A phenylalanine sits on one of the strands of this site, a ring for a binder's hydrophobic side chains to rest against, with nonpolar, polar and charged residues making up the rest of the surface. The target is a UPAR/Ly6 domain-containing protein from Laurasiatheria, and the binder is a helical miniprotein of 94 residues. All structures and binding effects here are inferred by computation, not observed.

Target sequence: PRRVQGLCVLLSLPKVSEWATLCMVCNNFKRGHCLRGKANCTMEQGPGCRTRDFFIFTERDGWSYNHTQLDCFDHCLPSSFHFGVLKISSFCCKGQDFCNRYQGKGQEWKPR

Starting binder: QRRRRLRYLFLFARFAPYRRLYRYFRRKFPGILRGGGSPERRPRRAIKPFLEVYRAAKNPEEREMVIIAFLAVAIDFDTSSAVIDFAIDLLAAQ

Predicted starting complex, target first:
């Protein structure tokens, strides 16, 4: 007679949270440096780390880059919002820790 | 170094009510930090002065102006994504 073994034990392992993507959090990110609000967050399931570039329109300069914001966002989708003189471009990345530092106009410089 | 302040957004720069709203929110925004709280962790405290004015707005044009003035202050203070998202979501819903 065959024994029925407990395959259920393998299902109790908490694998998903161990593979979560680490993202950088920063309220004001420019030229690879966080000027305010530096922290980390964990993206367990979902689209990943978010990068948002903020642009402001003025009569003198037209559209100009203002700053970048980095965080974790459950519903991150590439998008663009326009509200009069404010434009916000959003990007998402996953699969590599801190990938959001390397996107958008605030991205960290990489030497060649 | 010199940072462009959002007080003078092109669309609303000439409206005295916008400048009053911006100055009001700017005065109220840092008070939460005095109590040891962080806007990043407690966005509801940062938005209470906004909610009071928002609920008093009489028409959609006033509501939009209130949201934009608050958003401008939130950006100028380098606040958390939660506060920025709250304001953007309200603005998009108008």
């Amino acid at each position: 007679p065959r024994r029925v073994q407990g395959l259920c034990v393998l299902l109790s392992l908490p694998k998903v949270s161990e593979w979560a993507t680490l993202c950088m959090v920063c309220n004001n990110f420019k030229r690879g440096h966080c000027l305010r609000g530096k922290a980390n967050c964990t993206m367990e399931q979902g689209p990943g780390c978010r990068t948002r570039d903020f642009f402001i329109f003025t009569e003198r300069d037209g559209w100009s880059y203002n700053h970048t914001q980095l965080d974790c966002f459950d519903h991150c989708l590439p998008s663009s919002f326009h509200f009069g003189v404010l434009k916000i471009s959003s990007f998402c990345c996953k699969g590599q820790d801190f990938c959001n530092r390397y996107q958008g106009k605030g991205q960290e410089w990489k030497p060649r | 170094q010199r940072r462009r302040r959002l007080r003078y957004l092109f669309l609303f720069a000439r409206f005295a009510p916008y400048r009053r709203l911006y100055r009001y929110f700017r005065r109220k925004f840092p008070g939460i930090l005095r109590g040891g709280g962080s806007p990043e962790r407690r966005p509801r405290r940062a938005i209470k002065p906004f909610l009071e004015v928002y609920r008093a707005a009489k028409n959609p044009e006033e509501r939009e102006m209130v949201i934009i003035a608050f958003l401008a202050v939130a950006i100028d203070f380098d606040t958390s994504s939660a506060v920025i998202d709250f304001a953007i979501d309200l603005l998009a819903a108008q």

That phenylalanine is the target's Phe54, initially contacted by binder Ile75 and Ile84. Each mutant is compared with its parent, the best design so far, and residues belong to the binder unless assigned to the target.

## Positions 81 and 84

Ser81 to His with Ile84 to Leu produces far looser predicted binding than the parent. In helix 5, Ser81 hydrogen bonds to target Gln69 and Asp71, while Ile84 rests on target Phe54. The mutant cannot be placed reliably, so crowding by the histidine ring is only one possible cause. Neither replacement is kept.

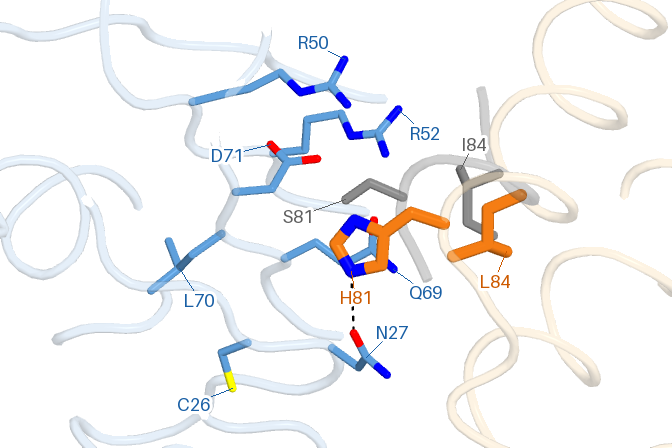
Ser81 to His and Ile84 to Leu near target Arg52, Gln69 and Asp71, with old side chains gray, new ones orange and target residues blue. Dashes in these pictures mark polar contacts in a single prediction; a bond that most other predictions lack is treated as absent in the text.

## Positions 75 and 81

Predicted affinity after Ile75 to Tyr and Ser81 to Gly stands far below the parent's. Ile75 lies against target Phe54 and Leu86, where tyrosine may fit poorly, and glycine lacks the hydrogen-bonding hydroxyl of Ser81. No dependable pose emerges to separate these effects, and the parent stays.

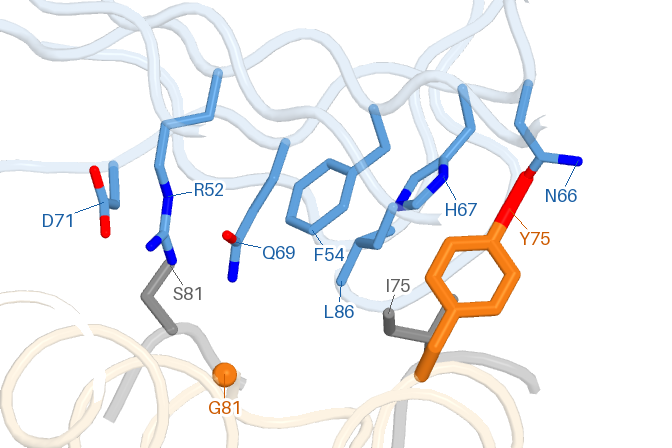
Ile75 to Tyr and Ser81 to Gly, with target Phe54, Gln69, Asp71 and Leu86.

## Positions 9 and 78

The mutant with Leu9 to Ala and Asp78 to Gly is predicted to be a stronger binder than the parent. Asp78 hydrogen bonds to target Asn27 and Asn28 and forms a salt bridge with target Arg36, whereas glycine only skims that region. Position 9 loses a faint contact with target Val85.

The binder shifts, bringing Tyr18 onto target Val85, and Ile68 and Ala72 onto target Leu86. This nonpolar packing may outweigh the lost polar bonds, though neither replacement can be credited alone. Both are carried forward.

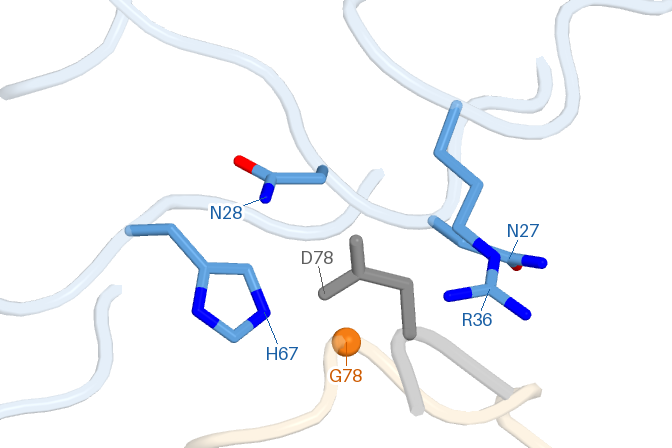
Asp78 to Gly beside target Asn27, Asn28, Arg36 and His67.

## Positions 18, 75 and 85

Predicted affinity for Tyr18 to Glu, Ile75 to Phe and Asp85 to Glu goes down sharply. In the parent, Tyr18 covers target Val85, Ile75 nestles among target Phe54, Ile56, Asn66 and Leu86, and Asp85 pairs with target Arg50 and Arg52. Added charge, bulk and length could respectively disturb these contacts, but the mutant has no trustworthy pose and is dropped.

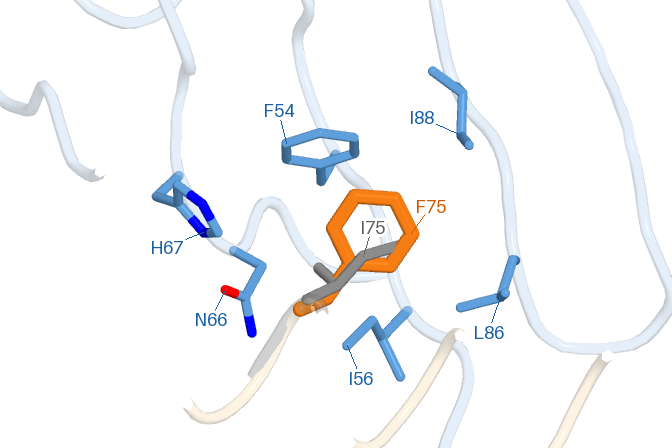
Ile75 to Phe laid onto the parent's pose, with target Phe54, Ile56 and Leu86.

## Positions 33, 75 and 77

Modelled here are Leu33 to Asn, Ile75 to Ser and Phe77 to Arg, which appear to impair binding greatly. Ser75 still meets target Phe54 but no longer packs against target Ile56, Asn66 or Leu86, plausibly leaving the patch underfilled. Position 77 loses its backbone hydrogen bond to target Arg36, which position 33 only grazes either way. The parent stays.

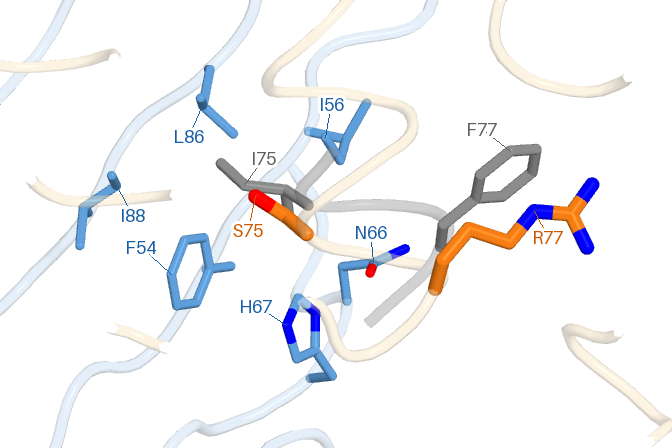
Ile75 to Ser and Phe77 to Arg, with target Phe54, Ile56, His67 and Leu86.

## Positions 68, 75 and 85

Ile68 to Phe, Ile75 to Val and Asp85 to Thr together produce much looser computed binding. The binder sits differently, with Phe68 and Val75 both on target Phe83 and off target Leu86. Neutral Thr85 hydrogen bonds to target Gln69, probably a poor exchange for the aspartate's salt bridges. None is kept.

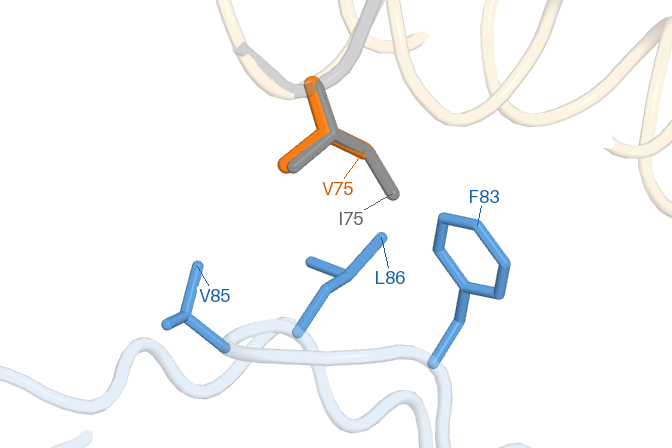
Ile75 to Val near target Phe83, Val85 and Leu86, with the parent laid onto the new pose.

## Positions 12 and 91

Modelled affinity after Phe12 to Met and Leu91 to Ala stands below the parent's. Position 12 makes no lasting contact in either form. Ala91 keeps target Phe83 and adds target Phe81, but the binder shifts and loses packing on target Val85 and Leu86, which may explain the decline. The parent stays.

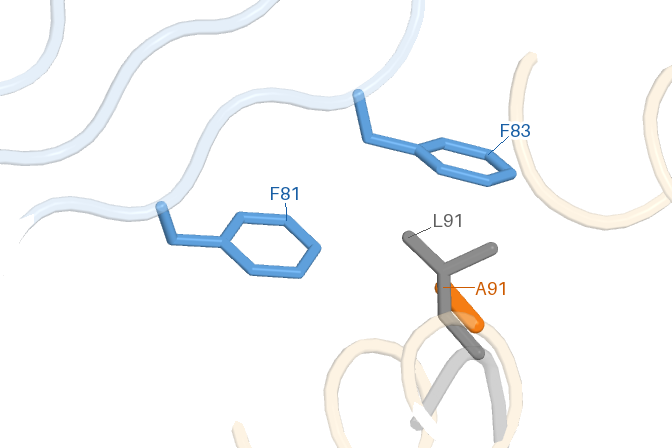
Leu91 to Ala beside target Phe81 and Phe83.

## Positions 10 and 64

The mutant with Phe10 to Arg and Glu64 to Lys is expected to bind about as well as the parent. Neither position holds a steady contact before or after, so the added positive charge seems to find no partner. The pair is not adopted.

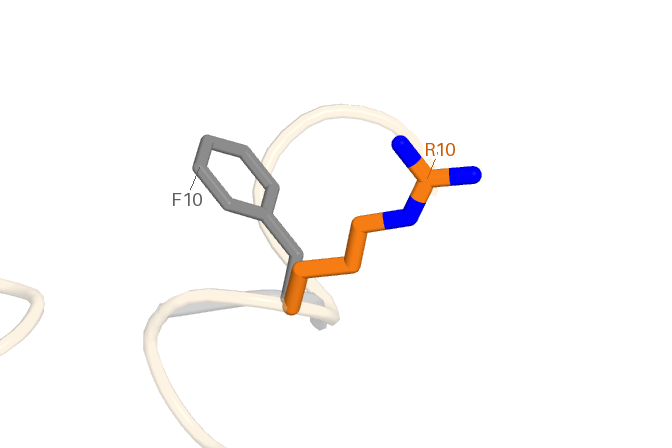
Phe10 to Arg, with no target residue near enough to draw.

## Positions 62, 75 and 91

Predicted affinity for Glu62 to Asn, Ile75 to Val and Leu91 to Ala goes down. Position 62 stays off the target, Val75 keeps the isoleucine's hydrophobic partners, and Ala91 still meets target Phe83. The smaller side chains may fill their places less well, and Asp76 also loses its hydrogen bond to target Asn66. The parent stays.

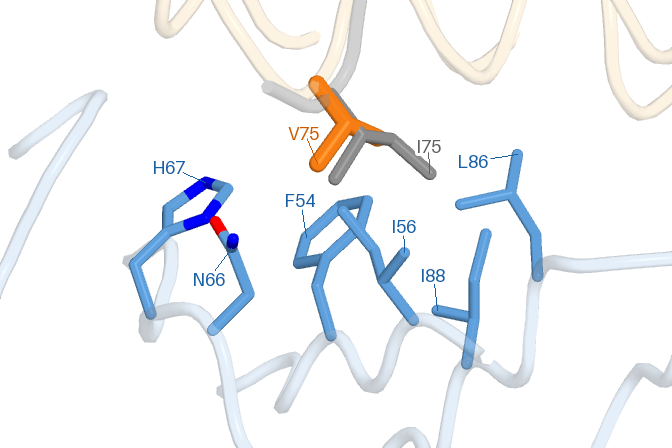
Ile75 to Val among target Phe54, Ile56, His67 and Leu86.

## Positions 84 and 94

Modelled next are Ile84 to Met and Gln94 to Leu, which appear to impair binding severely. Met84 still touches target Phe54, and position 94 remains free. Flexible methionine may seat the binder less well than branched isoleucine, since Tyr18, Ile68 and Ala72 lose their packing on target Val85 and Leu86. Neither is kept.

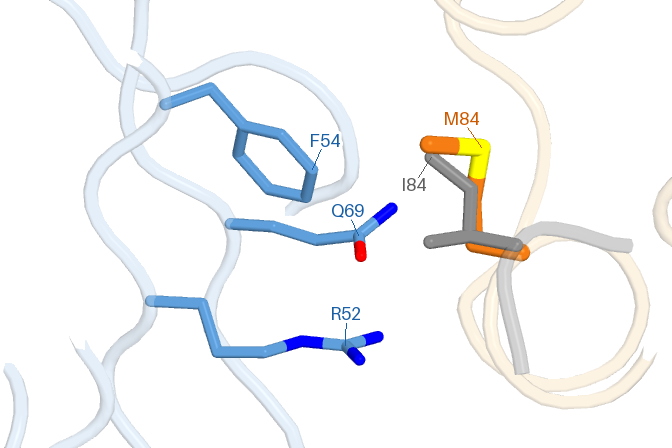
Ile84 to Met beside target Arg52, Phe54 and Gln69.

## Positions 18, 75 and 85 revisited

Tyr18 to Trp, Ile75 to Thr and Asp85 to Tyr produce far looser predicted binding. Threonine brings a hydroxyl to a largely nonpolar patch, tyrosine cannot form salt bridges with the target's arginines, and tryptophan needs more room at target Val85. Without a reliable pose these explanations remain conjecture. The parent stays.

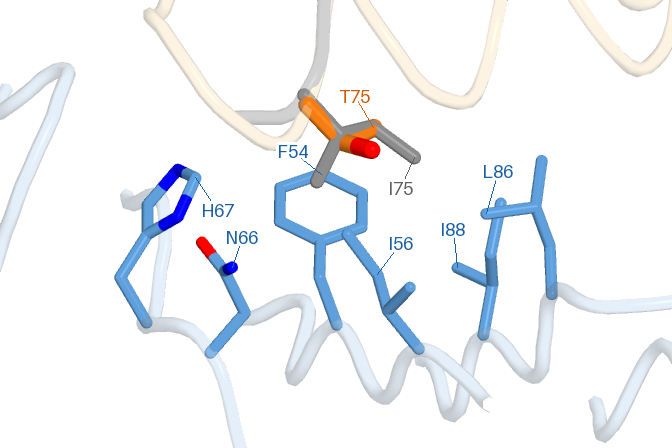
Ile75 to Thr laid onto the parent's pose, with target Phe54, Ile56 and Leu86.

## Positions 19, 72 and 80

Computed affinity after Arg19 to Lys, Ala72 to Ile and Ser80 to Arg stands below the parent's. Positions 19 and 80 make marginal contact at most. Ile72 meets target Leu86 as alanine does, but its bulk may unsettle helix 4, where Ile68 leaves that leucine and Asp76 loses its bond to target Asn66. None is kept.

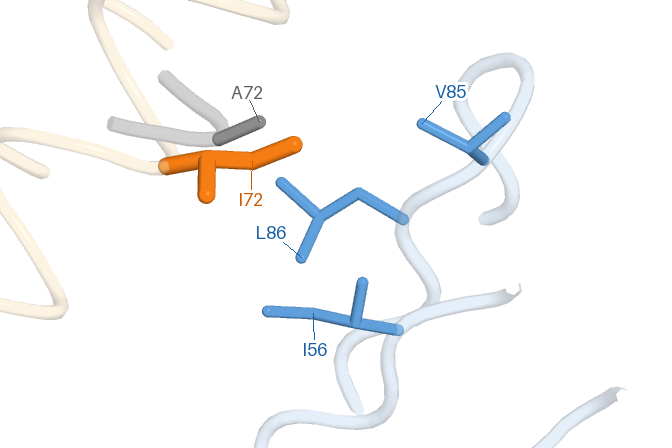
Ala72 to Ile near target Ile56, Val85 and Leu86.

## Positions 33 and 71

The mutant with Leu33 to Val and Leu71 to Gln is predicted to be a much weaker binder. Leu33 only brushes target Arg36, whereas Leu71 presses against target Leu86. A polar amide in that hydrophobic contact is the likelier cause, although the mutant cannot be placed with confidence. The parent stays.

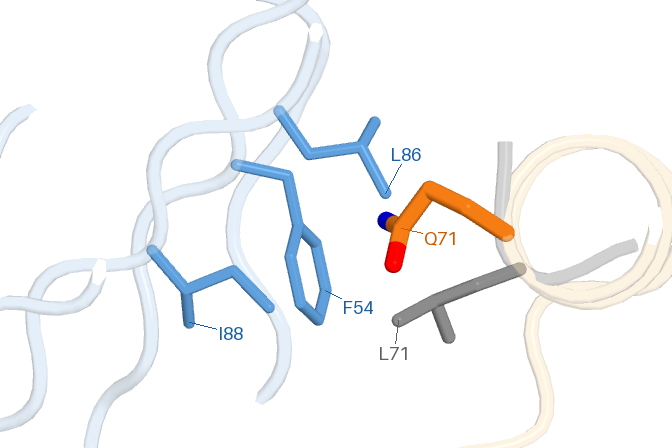
Leu71 to Gln laid onto the parent's pose, with target Phe54, Leu86 and Ile88.

## Positions 5, 10 and 12

Predicted affinity for Arg5 to His, Phe10 to Arg and Phe12 to Met goes up. None of these helix 1 positions has a steady contact in the parent. Now His5 meets target His82, Arg10 lies on target Phe57, and Met12 covers target Gly84 and Val85. Leu6, Tyr8 and Ala9 also gain packing, so the benefit probably comes from a broader interface.

Arg10 and Met12 bring no gain in their earlier pairings, and His5 is never tested alone, so the credit belongs to the set. All three are carried forward.

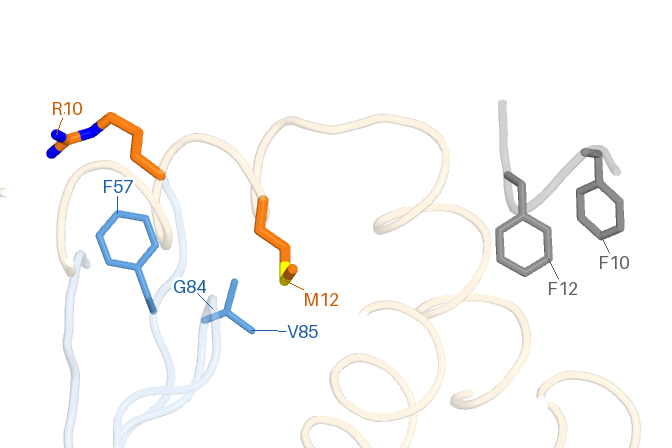
Phe12 to Met and Phe10 to Arg near target Phe57, Gly84 and Val85, with the parent laid onto the new pose.

## Positions 28, 84 and 91

Modelled here are Lys28 to Arg, Ile84 to Met and Leu91 to Ala, which appear to impair binding greatly. Position 28 stays off the target, while Met84 and Ala91 keep their phenylalanine partners. Helix 1 contacts change, with His5 leaving target His82 and Arg10 moving from target Phe57 to target Glu59. This hardly explains so large a loss. The parent stays.

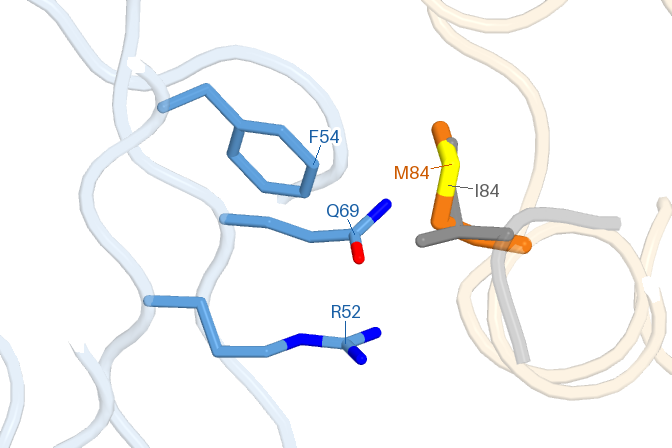
Ile84 to Met with target Arg52, Phe54 and Gln69.

## Positions 13, 68 and 78

Ala13 to Leu, Ile68 to Ala and Gly78 to Asp produce much looser modelled binding. Asp78 recovers its original hydrogen bonds and salt bridge, but the binder shifts. Position 13 comes off target Phe57, position 68 off target Leu86, and Ala9 off target Phe57 and Trp63. The polar bonds apparently do not repay the lost packing. None is kept.

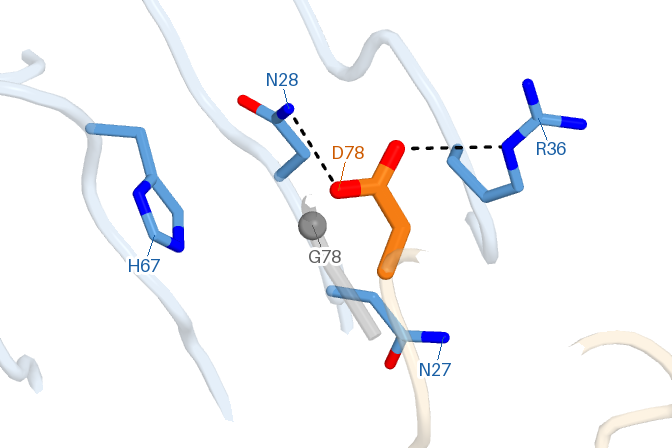
Gly78 to Asp beside target Asn27, Asn28, Arg36 and His67.

## Positions 72 and 79

Predicted affinity after Ala72 to Met and Thr79 to Ser stands far below the parent's. Ser79 preserves the backbone hydrogen bond to target Gln69, and Met72 packs against target Ile56, which alanine hardly reaches. The extra bulk may disturb helix 1, where His5, Ala9 and Arg10 each lose a contact. The parent stays.

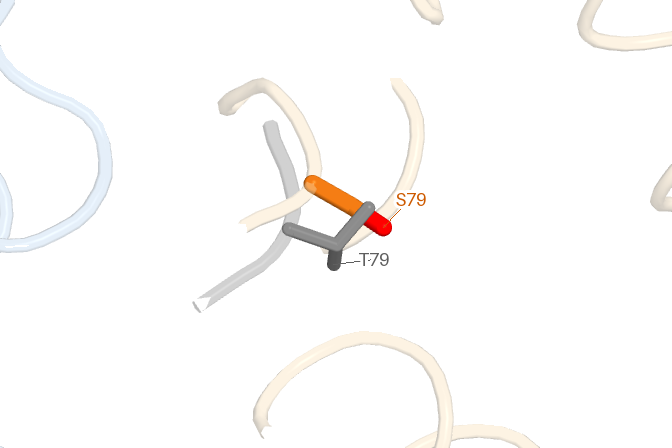
Thr79 to Ser, with no target residue near enough to draw.

## Positions 68 and 81

The mutant with Ile68 to Ala and Ser81 to Pro is computed to be a far weaker binder. Ala68 keeps target Phe83 but not target Leu86. Pro81 exchanges the serine's hydrogen bond to target Asp71 for packing and a backbone bond to target Arg52, and helix 1 loses contacts too. Either replacement could be responsible, and neither is kept.

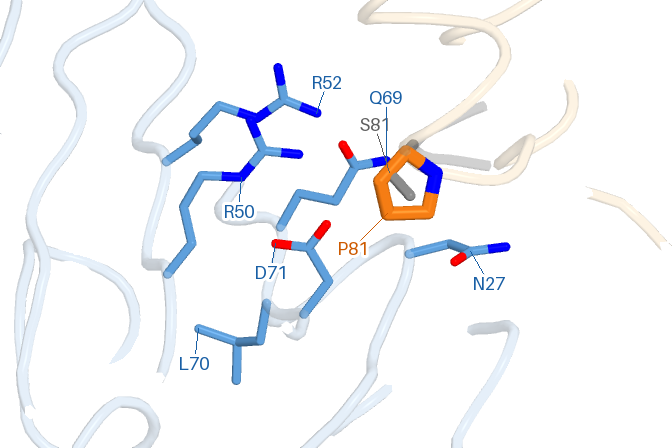
Ser81 to Pro near target Arg52, Gln69 and Asp71.

## The resulting design

The best design overall carries Arg5 to His, Leu9 to Ala, Phe10 to Arg, Phe12 to Met and Asp78 to Gly. It is predicted to bind far better than the starting binder, with a confidently modelled interface.

Final binder: QRRRHLRYARLMARFAPYRRLYRYFRRKFPGILRGGGSPERRPRRAIKPFLEVYRAAKNPEEREMVIIAFLAVAIDFGTSSAVIDFAIDLLAAQ

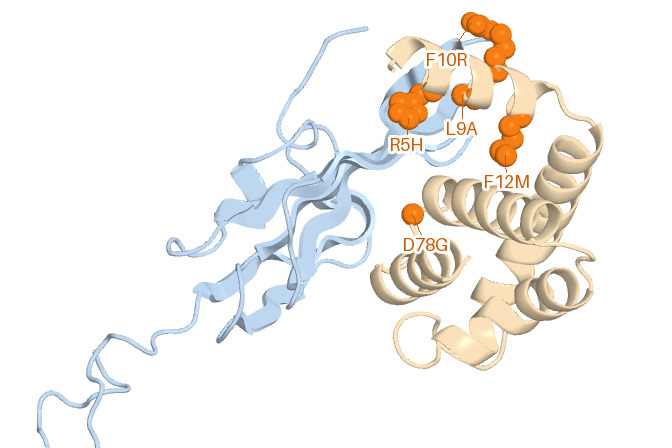
The whole final complex, with the target pale blue, the binder pale orange and side chains that differ from the start as orange spheres.

## What the target wants

Every mutant combines replacements, so preferences at single positions are inferences. At the center, the predictions favor branched aliphatic side chains: Ile75 and Ile84 on target Phe54, Ile68, Leu71 and Ile75 on target Leu86, and Leu91 on target Phe83. Every mutant that alters Ile75 fares worse, whether the newcomer is aromatic, polar or merely smaller.

On the polar side, they favor a small hydroxyl at Ser81 for target Asp71 and a short acid at Asp85 for target Arg50 and Arg52. Designs with Gly78 do better despite giving up a salt bridge. They also favor helix 1 lying against the target, with small Ala9 and Ala13 beside Arg10 on target Phe57, His5 on target His82, Met12 on target Gly84 and Val85, and Arg14 paired with target Glu59.

The predictions argue against enlarging Ala72, shrinking Ile68 or Leu91, making Leu71 polar, replacing Ile84, or gaining polar bonds at the expense of hydrophobic packing.